# Interface mutations in a helical minibinder designed against a YjbQ family protein

The target was a YjbQ family protein from Thermoprotei, with the sequence: MVTLITLESCGKGVYDITPRILEIVEKSGKNDGVVVVSSLSPLTAIITIEYESRLLGDLLKLIDELPVKDPYLQISLFPRSIALPLVNGDLELGSFQQVALLDLNADKGERKVGVTIL

The starting design was a 70-residue minibinder: NEIRAILEDQKRKKRKLLRDAIVAYQYLIRKAKRYGSDSEHAKKLLKEAFEEVVKRAKELAEVMIELANA

All structures and effects on binding described here came from computational prediction, and none was measured in the laboratory.

## The surfaces around target P19, F96 and E52

The first variant combined D20→R and A32→S in helix 1 of the binder and was predicted to weaken binding. In the starting design, binder D20 lay against target P19 and R20, while binder A32 rested on target F96. The variant could not be placed on the target with confidence. An arginine facing target R20 may have been repelled, and a serine hydroxyl may have suited the aromatic ring less well than a methyl group, but the two effects were not separated. The starting design remained the parent, the best design so far, on which the next variant was built and against which it was judged.

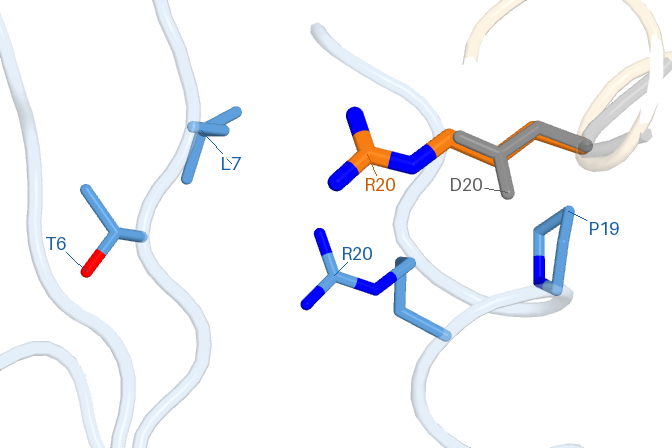
D20→R laid onto the parent's pose near target T6, L7, P19 and R20, with the old side chain in gray, the new one in orange and target residues in blue. In every panel, a dashed line is a polar contact in that particular model; the text follows the consensus of the predictions, so the two can differ.

Introducing H41→T and K44→T in helix 2 was expected to enhance affinity. Binder H41 had packed against and hydrogen-bonded to target E50, and binder K44 had formed a salt bridge with target E52 while lying near the positive charge of target R54. Afterwards, T41 only grazed E50, T44 still leaned on E52, and binder Y35 gained a contact with target F96. Relief of the repulsion from R54, or a better fit of the shorter side chains, may have outweighed the lost polar bonds. Both threonines were carried forward.

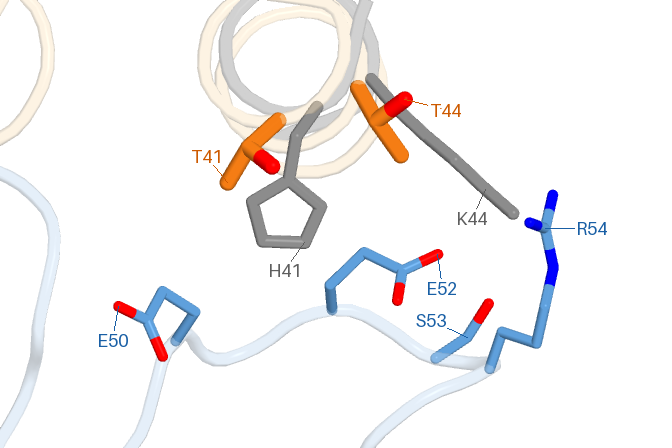
K44→T and H41→T beside target E50, E52, S53 and R54.

The predicted effect of I3→E, near the start of helix 1, was negative. Neither isoleucine nor glutamate made a steady contact with the target, so the interface offered no explanation, and I3 was retained.

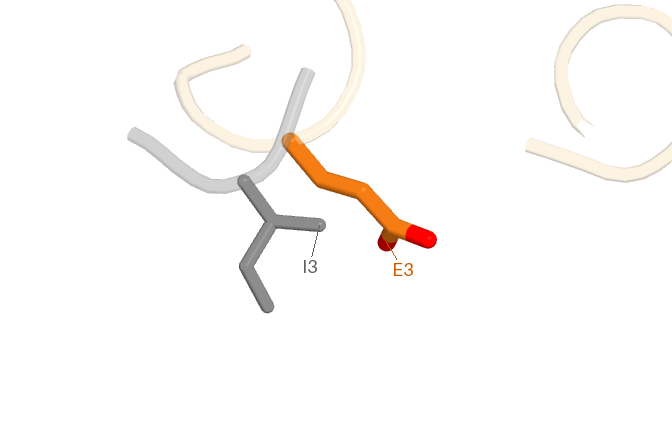
I3→E, with no target residue near enough to be drawn.

Pairing R19→Y in helix 1 with E48→I in helix 2 was predicted to diminish binding sharply. In the parent, binder R19 only brushed target E23. Binder E48 was more deeply engaged, packing against target E52 despite their like charges and hydrogen-bonding to both the backbone and the side chain of target S53. No reliable complex emerged for the variant, which was dropped. Because an isoleucine side chain cannot form these hydrogen bonds, their loss was a plausible cause, although the tyrosine may also have contributed.

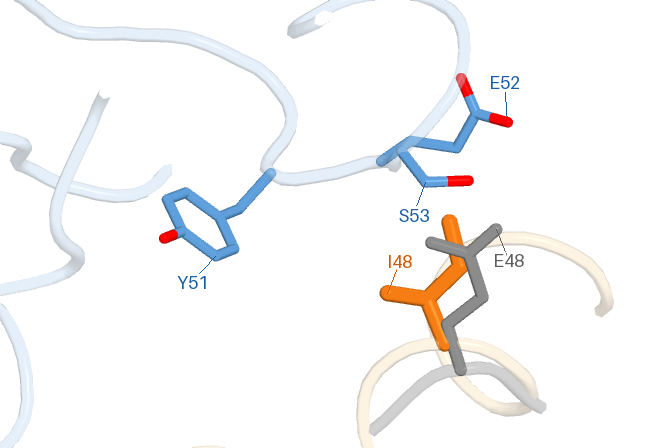
E48→I laid onto the parent's pose, with target Y51, E52 and S53.

## The middle of helix 1

The variant carrying A24→L and Y27→F was expected to reduce affinity. Binder A24 had sat at the edge of contact with target D16, P19 and Q98. Binder Y27 had nestled against target T18, L22 and Q98 and formed a hydrogen bond to the backbone of Q97. The binder now adopted a different pose, in which neither new residue touched the target consistently. Phenylalanine keeps the ring but lacks the hydroxyl, and leucine may have needed more room than position 24 offered. Neither mutation was kept.

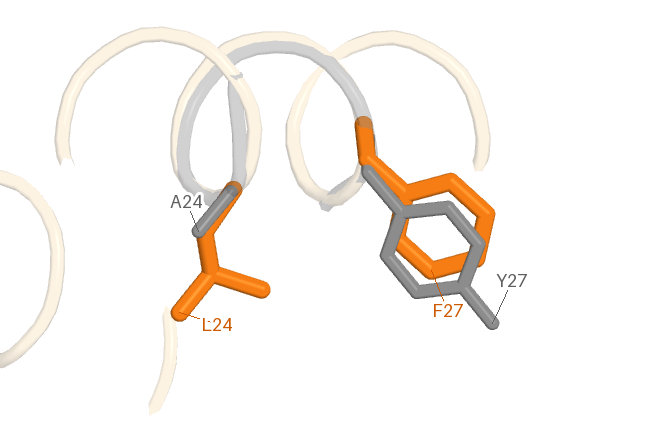
Y27→F and A24→L, with the parent laid onto the variant's pose and no target residue within drawing range.

At the same positions, A24→F with Y27→Q was predicted to weaken binding severely. The pose again changed, and neither F24 nor Q27 replaced the parent's contacts. The larger penalty was consistent with a still bulkier residue at position 24 and with removal of the ring that had covered target T18 and L22. Since both variants altered both positions, the cost could not be divided between them, and the parent kept A24 and Y27.

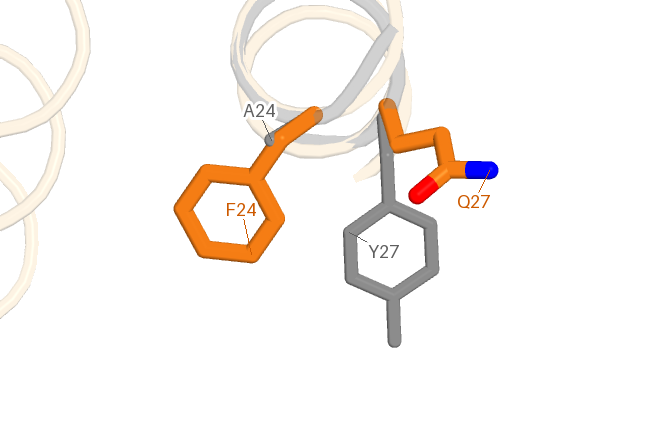
Y27→Q and A24→F, with the parent superposed on the variant's pose and no target residue close enough to show.

The single mutation V23→Q had a negative predicted effect. Binder V23, one helical turn from Y27, had packed against target P19 and L22, whereas the glutamine found no lasting partner and the binder settled differently. This nonpolar patch probably favored a compact hydrophobic side chain over a longer amide, which is costly to bury without hydrogen bonds. Valine stayed in the parent.

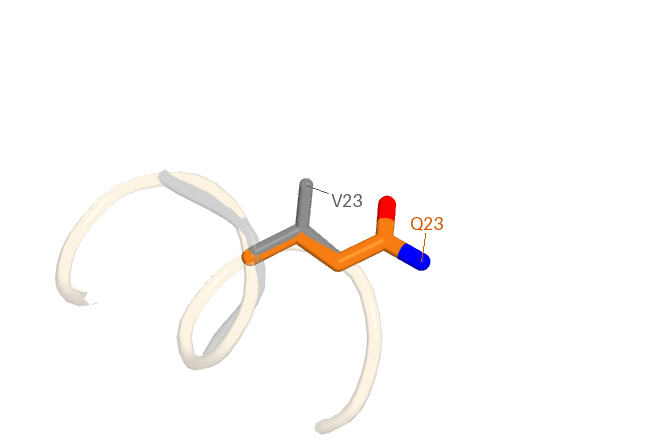
V23→Q, with the parent laid onto the variant's pose and no target residue in range.

Combining D20→R with K31→R was expected to reduce affinity greatly. Binder D20 had rested on target P19, and binder K31 had formed a salt bridge with target D90, hydrogen-bonded to the backbone of L91 and lain against F96. The variant's placement was uncertain, and it was discarded. Arginine preserves the charge of lysine, but its broad guanidinium group may not have fitted the same site on this loop. However, D20→R had now appeared in two unfavorable variants and could itself have accounted for much of the loss.

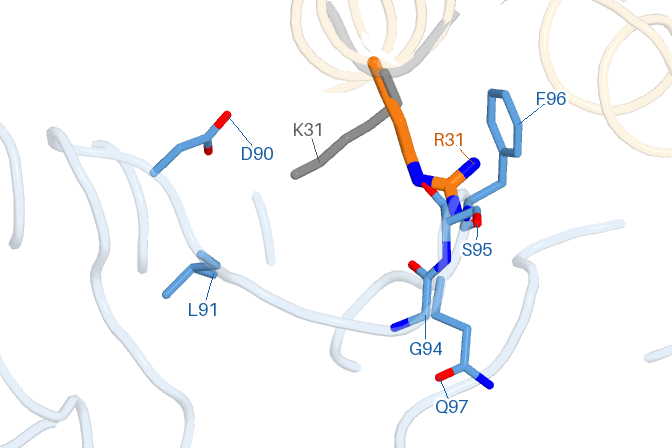
K31→R laid onto the parent's pose, among target D90, L91, G94, S95, F96 and Q97.

## Polar contacts with target E23, S53 and E92

The binder mutations K16→R and E52→N were together predicted to strengthen binding. Binder K16 had lain against target R20, close to a like charge. R16 kept that contact and added a salt bridge with target E23, while binder position 52, in helix 2, had no steady target contact before or after. Elsewhere, binder D20 gained packing against target R20, and binder A32 lost its contact with target F96. The longer reach of arginine towards E23 was the most visible explanation, although it was not tested alone. This variant became the parent.

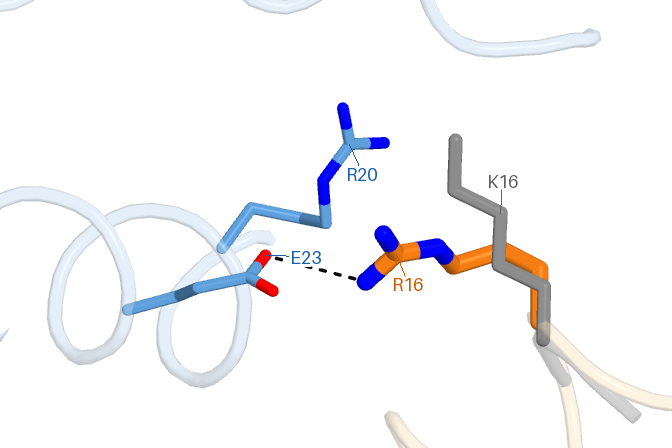
K16→R next to target R20 and E23.

The predicted effect of E48→Y was strongly negative, and the mutation was rejected. Binder E48 had packed against target E52 and S53 and held the latter through backbone and side-chain hydrogen bonds. The tyrosine made no stable contact, and the binder shifted to another pose. This single change supported the inference from the variant containing E48→I: the site seemed to favor a carboxylate that could accept hydrogen bonds from S53, even with target E52 nearby.

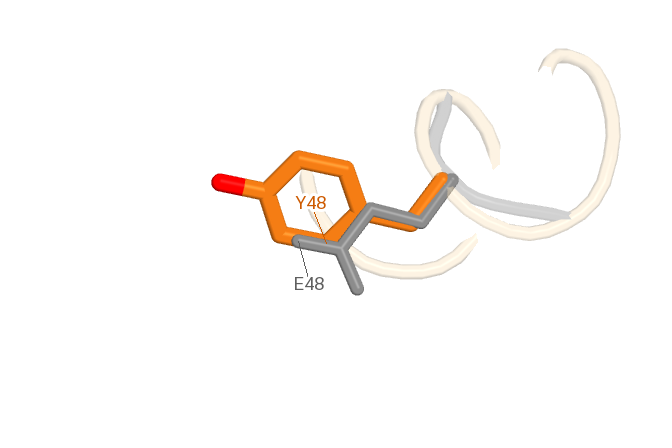
E48→Y, with the parent overlaid on the variant's pose and no target residue near enough to appear.

In helix 1, R34→K was predicted to leave binding essentially unchanged. Lysine formed a salt bridge with target E92 just as arginine had, suggesting that positive charge mattered more here than the shape of the group carrying it. The parent retained R34.

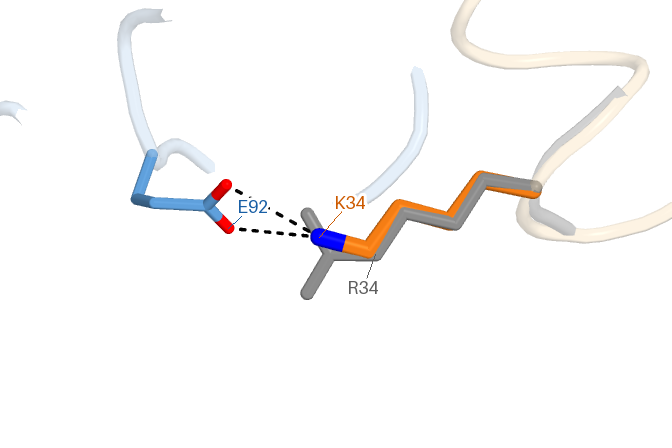
R34→K opposite target E92.

R16→N together with R34→E was predicted to diminish binding markedly. The salt bridges from binder R16 to target E23 and from binder R34 to target E92 both disappeared, as did the packing of R16 against target R20. In the altered pose, neither replacement engaged the target steadily. Asparagine lacks the charge to pair with E23, and glutamate would probably have been repelled by E92, so either could have contributed. The variant was set aside.

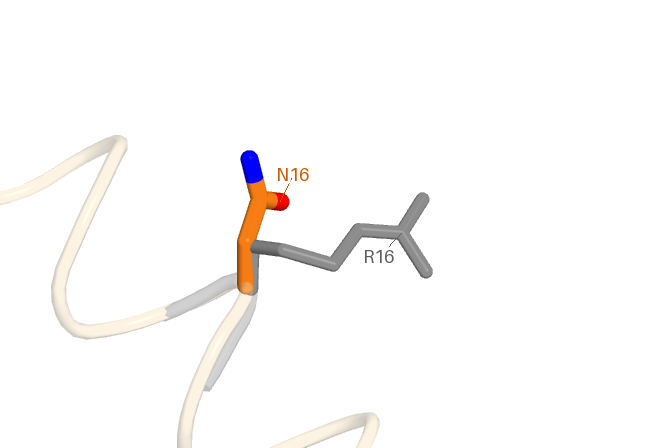
R16→N, with the parent laid onto the variant's pose and no target residue close enough to draw.

## Outlying positions and the contacts with target E92, F96 and S53

The adjacent helix 1 mutations Q10→E and K11→E were expected to reduce affinity substantially. Neither original residue had a persistent target contact, and the variant gave no dependable pose, so no lost contact explained the result. Added negative charge might have been unfavorable near a site rich in acidic residues, but this remained conjecture. The parent was unchanged.

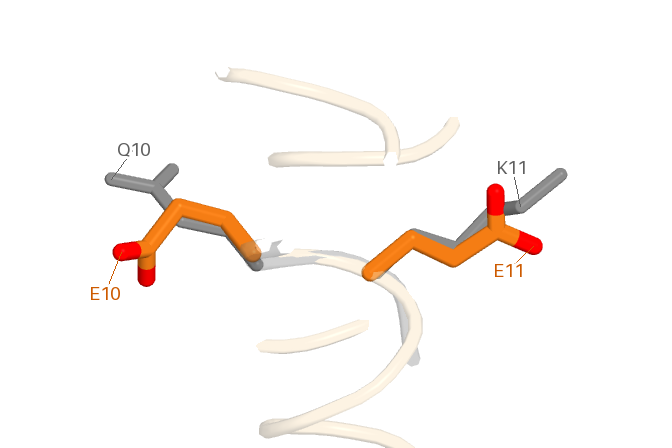
Q10→E and K11→E laid onto the parent's pose, with no target residue within drawing range.

I3→K combined with R34→E had a large negative predicted effect and was not carried forward. Binder position 3 still had no steady partner, while position 34 lost its salt bridge with target E92 and the binder was repositioned. Both variants containing R34→E had thus fared very poorly, whereas R34→K was tolerated. That pattern pointed to the charge reversal, although it was never examined alone.

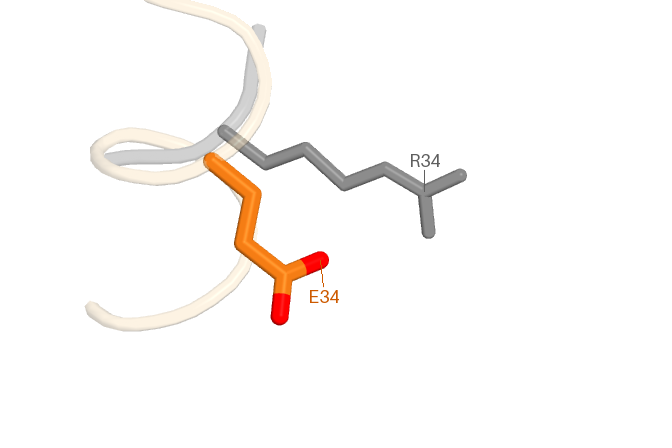
R34→E, with the parent superposed on the variant's pose and no target residue in range.

A57→K, in helix 2, was predicted to boost binding. Neither alanine nor lysine contacted the target steadily, although binder A32 regained its packing against target F96. Any benefit was presumably indirect, perhaps through helix positioning or longer-range electrostatics, and the contacts did not establish a mechanism. K57 was incorporated into the parent.

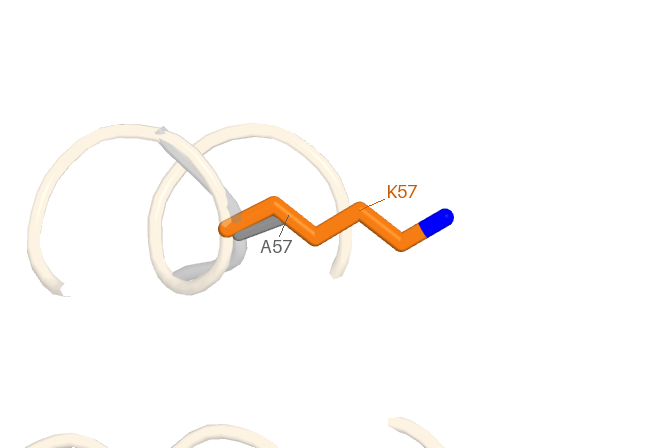
A57→K, with no target residue near enough to be shown.

K11→E in helix 1 with E66→A in helix 2 was expected to leave affinity about the same. Neither position had a steady target contact in either design, and the parent was kept. The tolerance of K11→E here suggested that the earlier loss had depended on Q10→E or on the combination, unless removing binder E66 had compensated for the added negative charge.

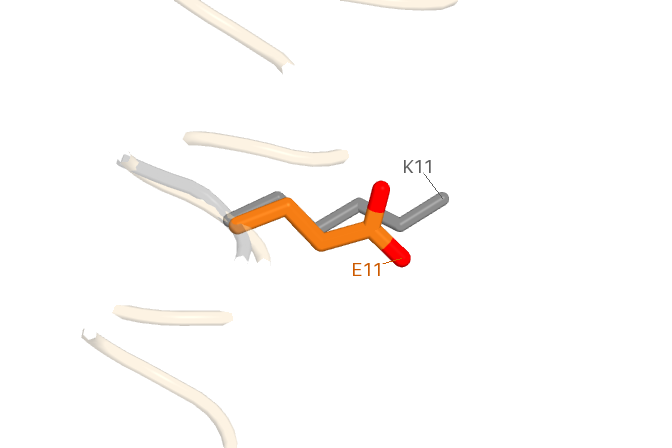
K11→E, with no target residue close enough to appear.

A32→F paired with E48→S was predicted to weaken binding greatly. The parent had the small A32 against target F96 and E48 hydrogen-bonded to target S53, but no convincing arrangement was found for the variant. Phenylalanine may have crowded F96, and serine was probably too short to reach S53 as glutamate had. Neither mutation was adopted.

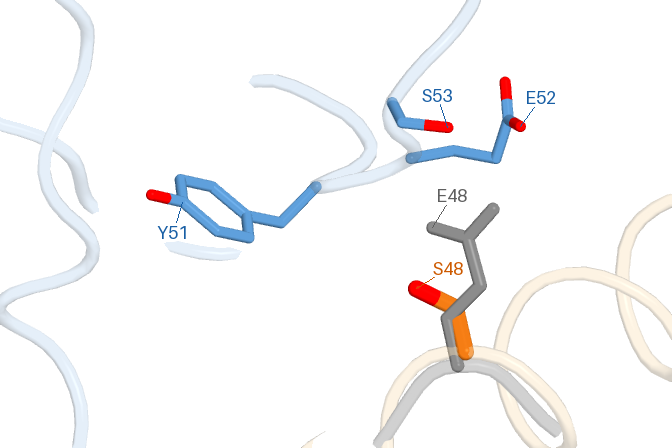
E48→S near target Y51, E52 and S53.

## The assembled interface

The best design overall carried K16→R, H41→T, K44→T, E52→N and A57→K. Its interface was modelled with confidence, and it was predicted to bind far more strongly than the starting design.

Its sequence was: NEIRAILEDQKRKKRRLLRDAIVAYQYLIRKAKRYGSDSETAKTLLKEAFENVVKRKKELAEVMIELANA

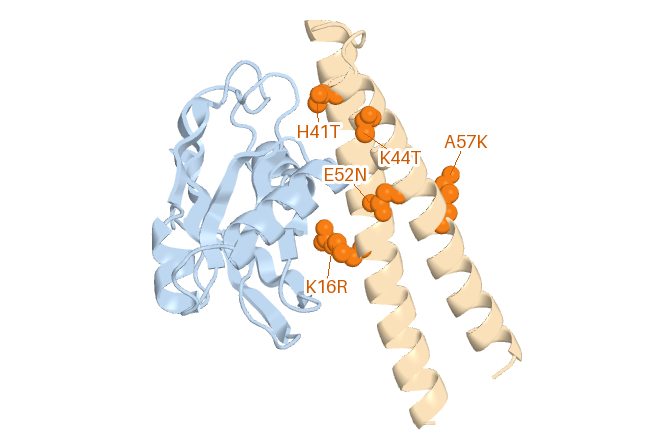
The whole final complex, with the target in pale blue, the binder in pale orange and side chains that differ from the start as orange spheres.

The predictions favored a largely nonpolar center on helix 1, with a compact hydrophobic residue at binder position 23 against target P19 and L22, and a tyrosine at position 27 covering target T18, L22 and Q98 while bonding to the Q97 backbone. Target F96 was surrounded by binder K31, A32, Y35, A42 and L45. Small side chains appeared preferable at binder positions 24 and 32, although that evidence came only from paired mutations.

Around this center, the favored design matched acidic target residues with basic ones: binder R16 and R19 with E23, R30 and K31 with D90, and R34 with E92, where lysine served about equally well. On helix 2, the predictions favored glutamate at position 48 for its hydrogen bonds to target S53, and the pair of threonines at positions 41 and 44 against target E50 and E52.

The changes to avoid, according to the predictions, were replacing binder E48 and putting glutamine at position 23. Paired mutations also argued against an acid at position 34, arginine at position 20 and loss of Y27. Even positions without steady target contacts were not always neutral, as glutamate at position 3, or at positions 10 and 11 together, lowered the predicted affinity.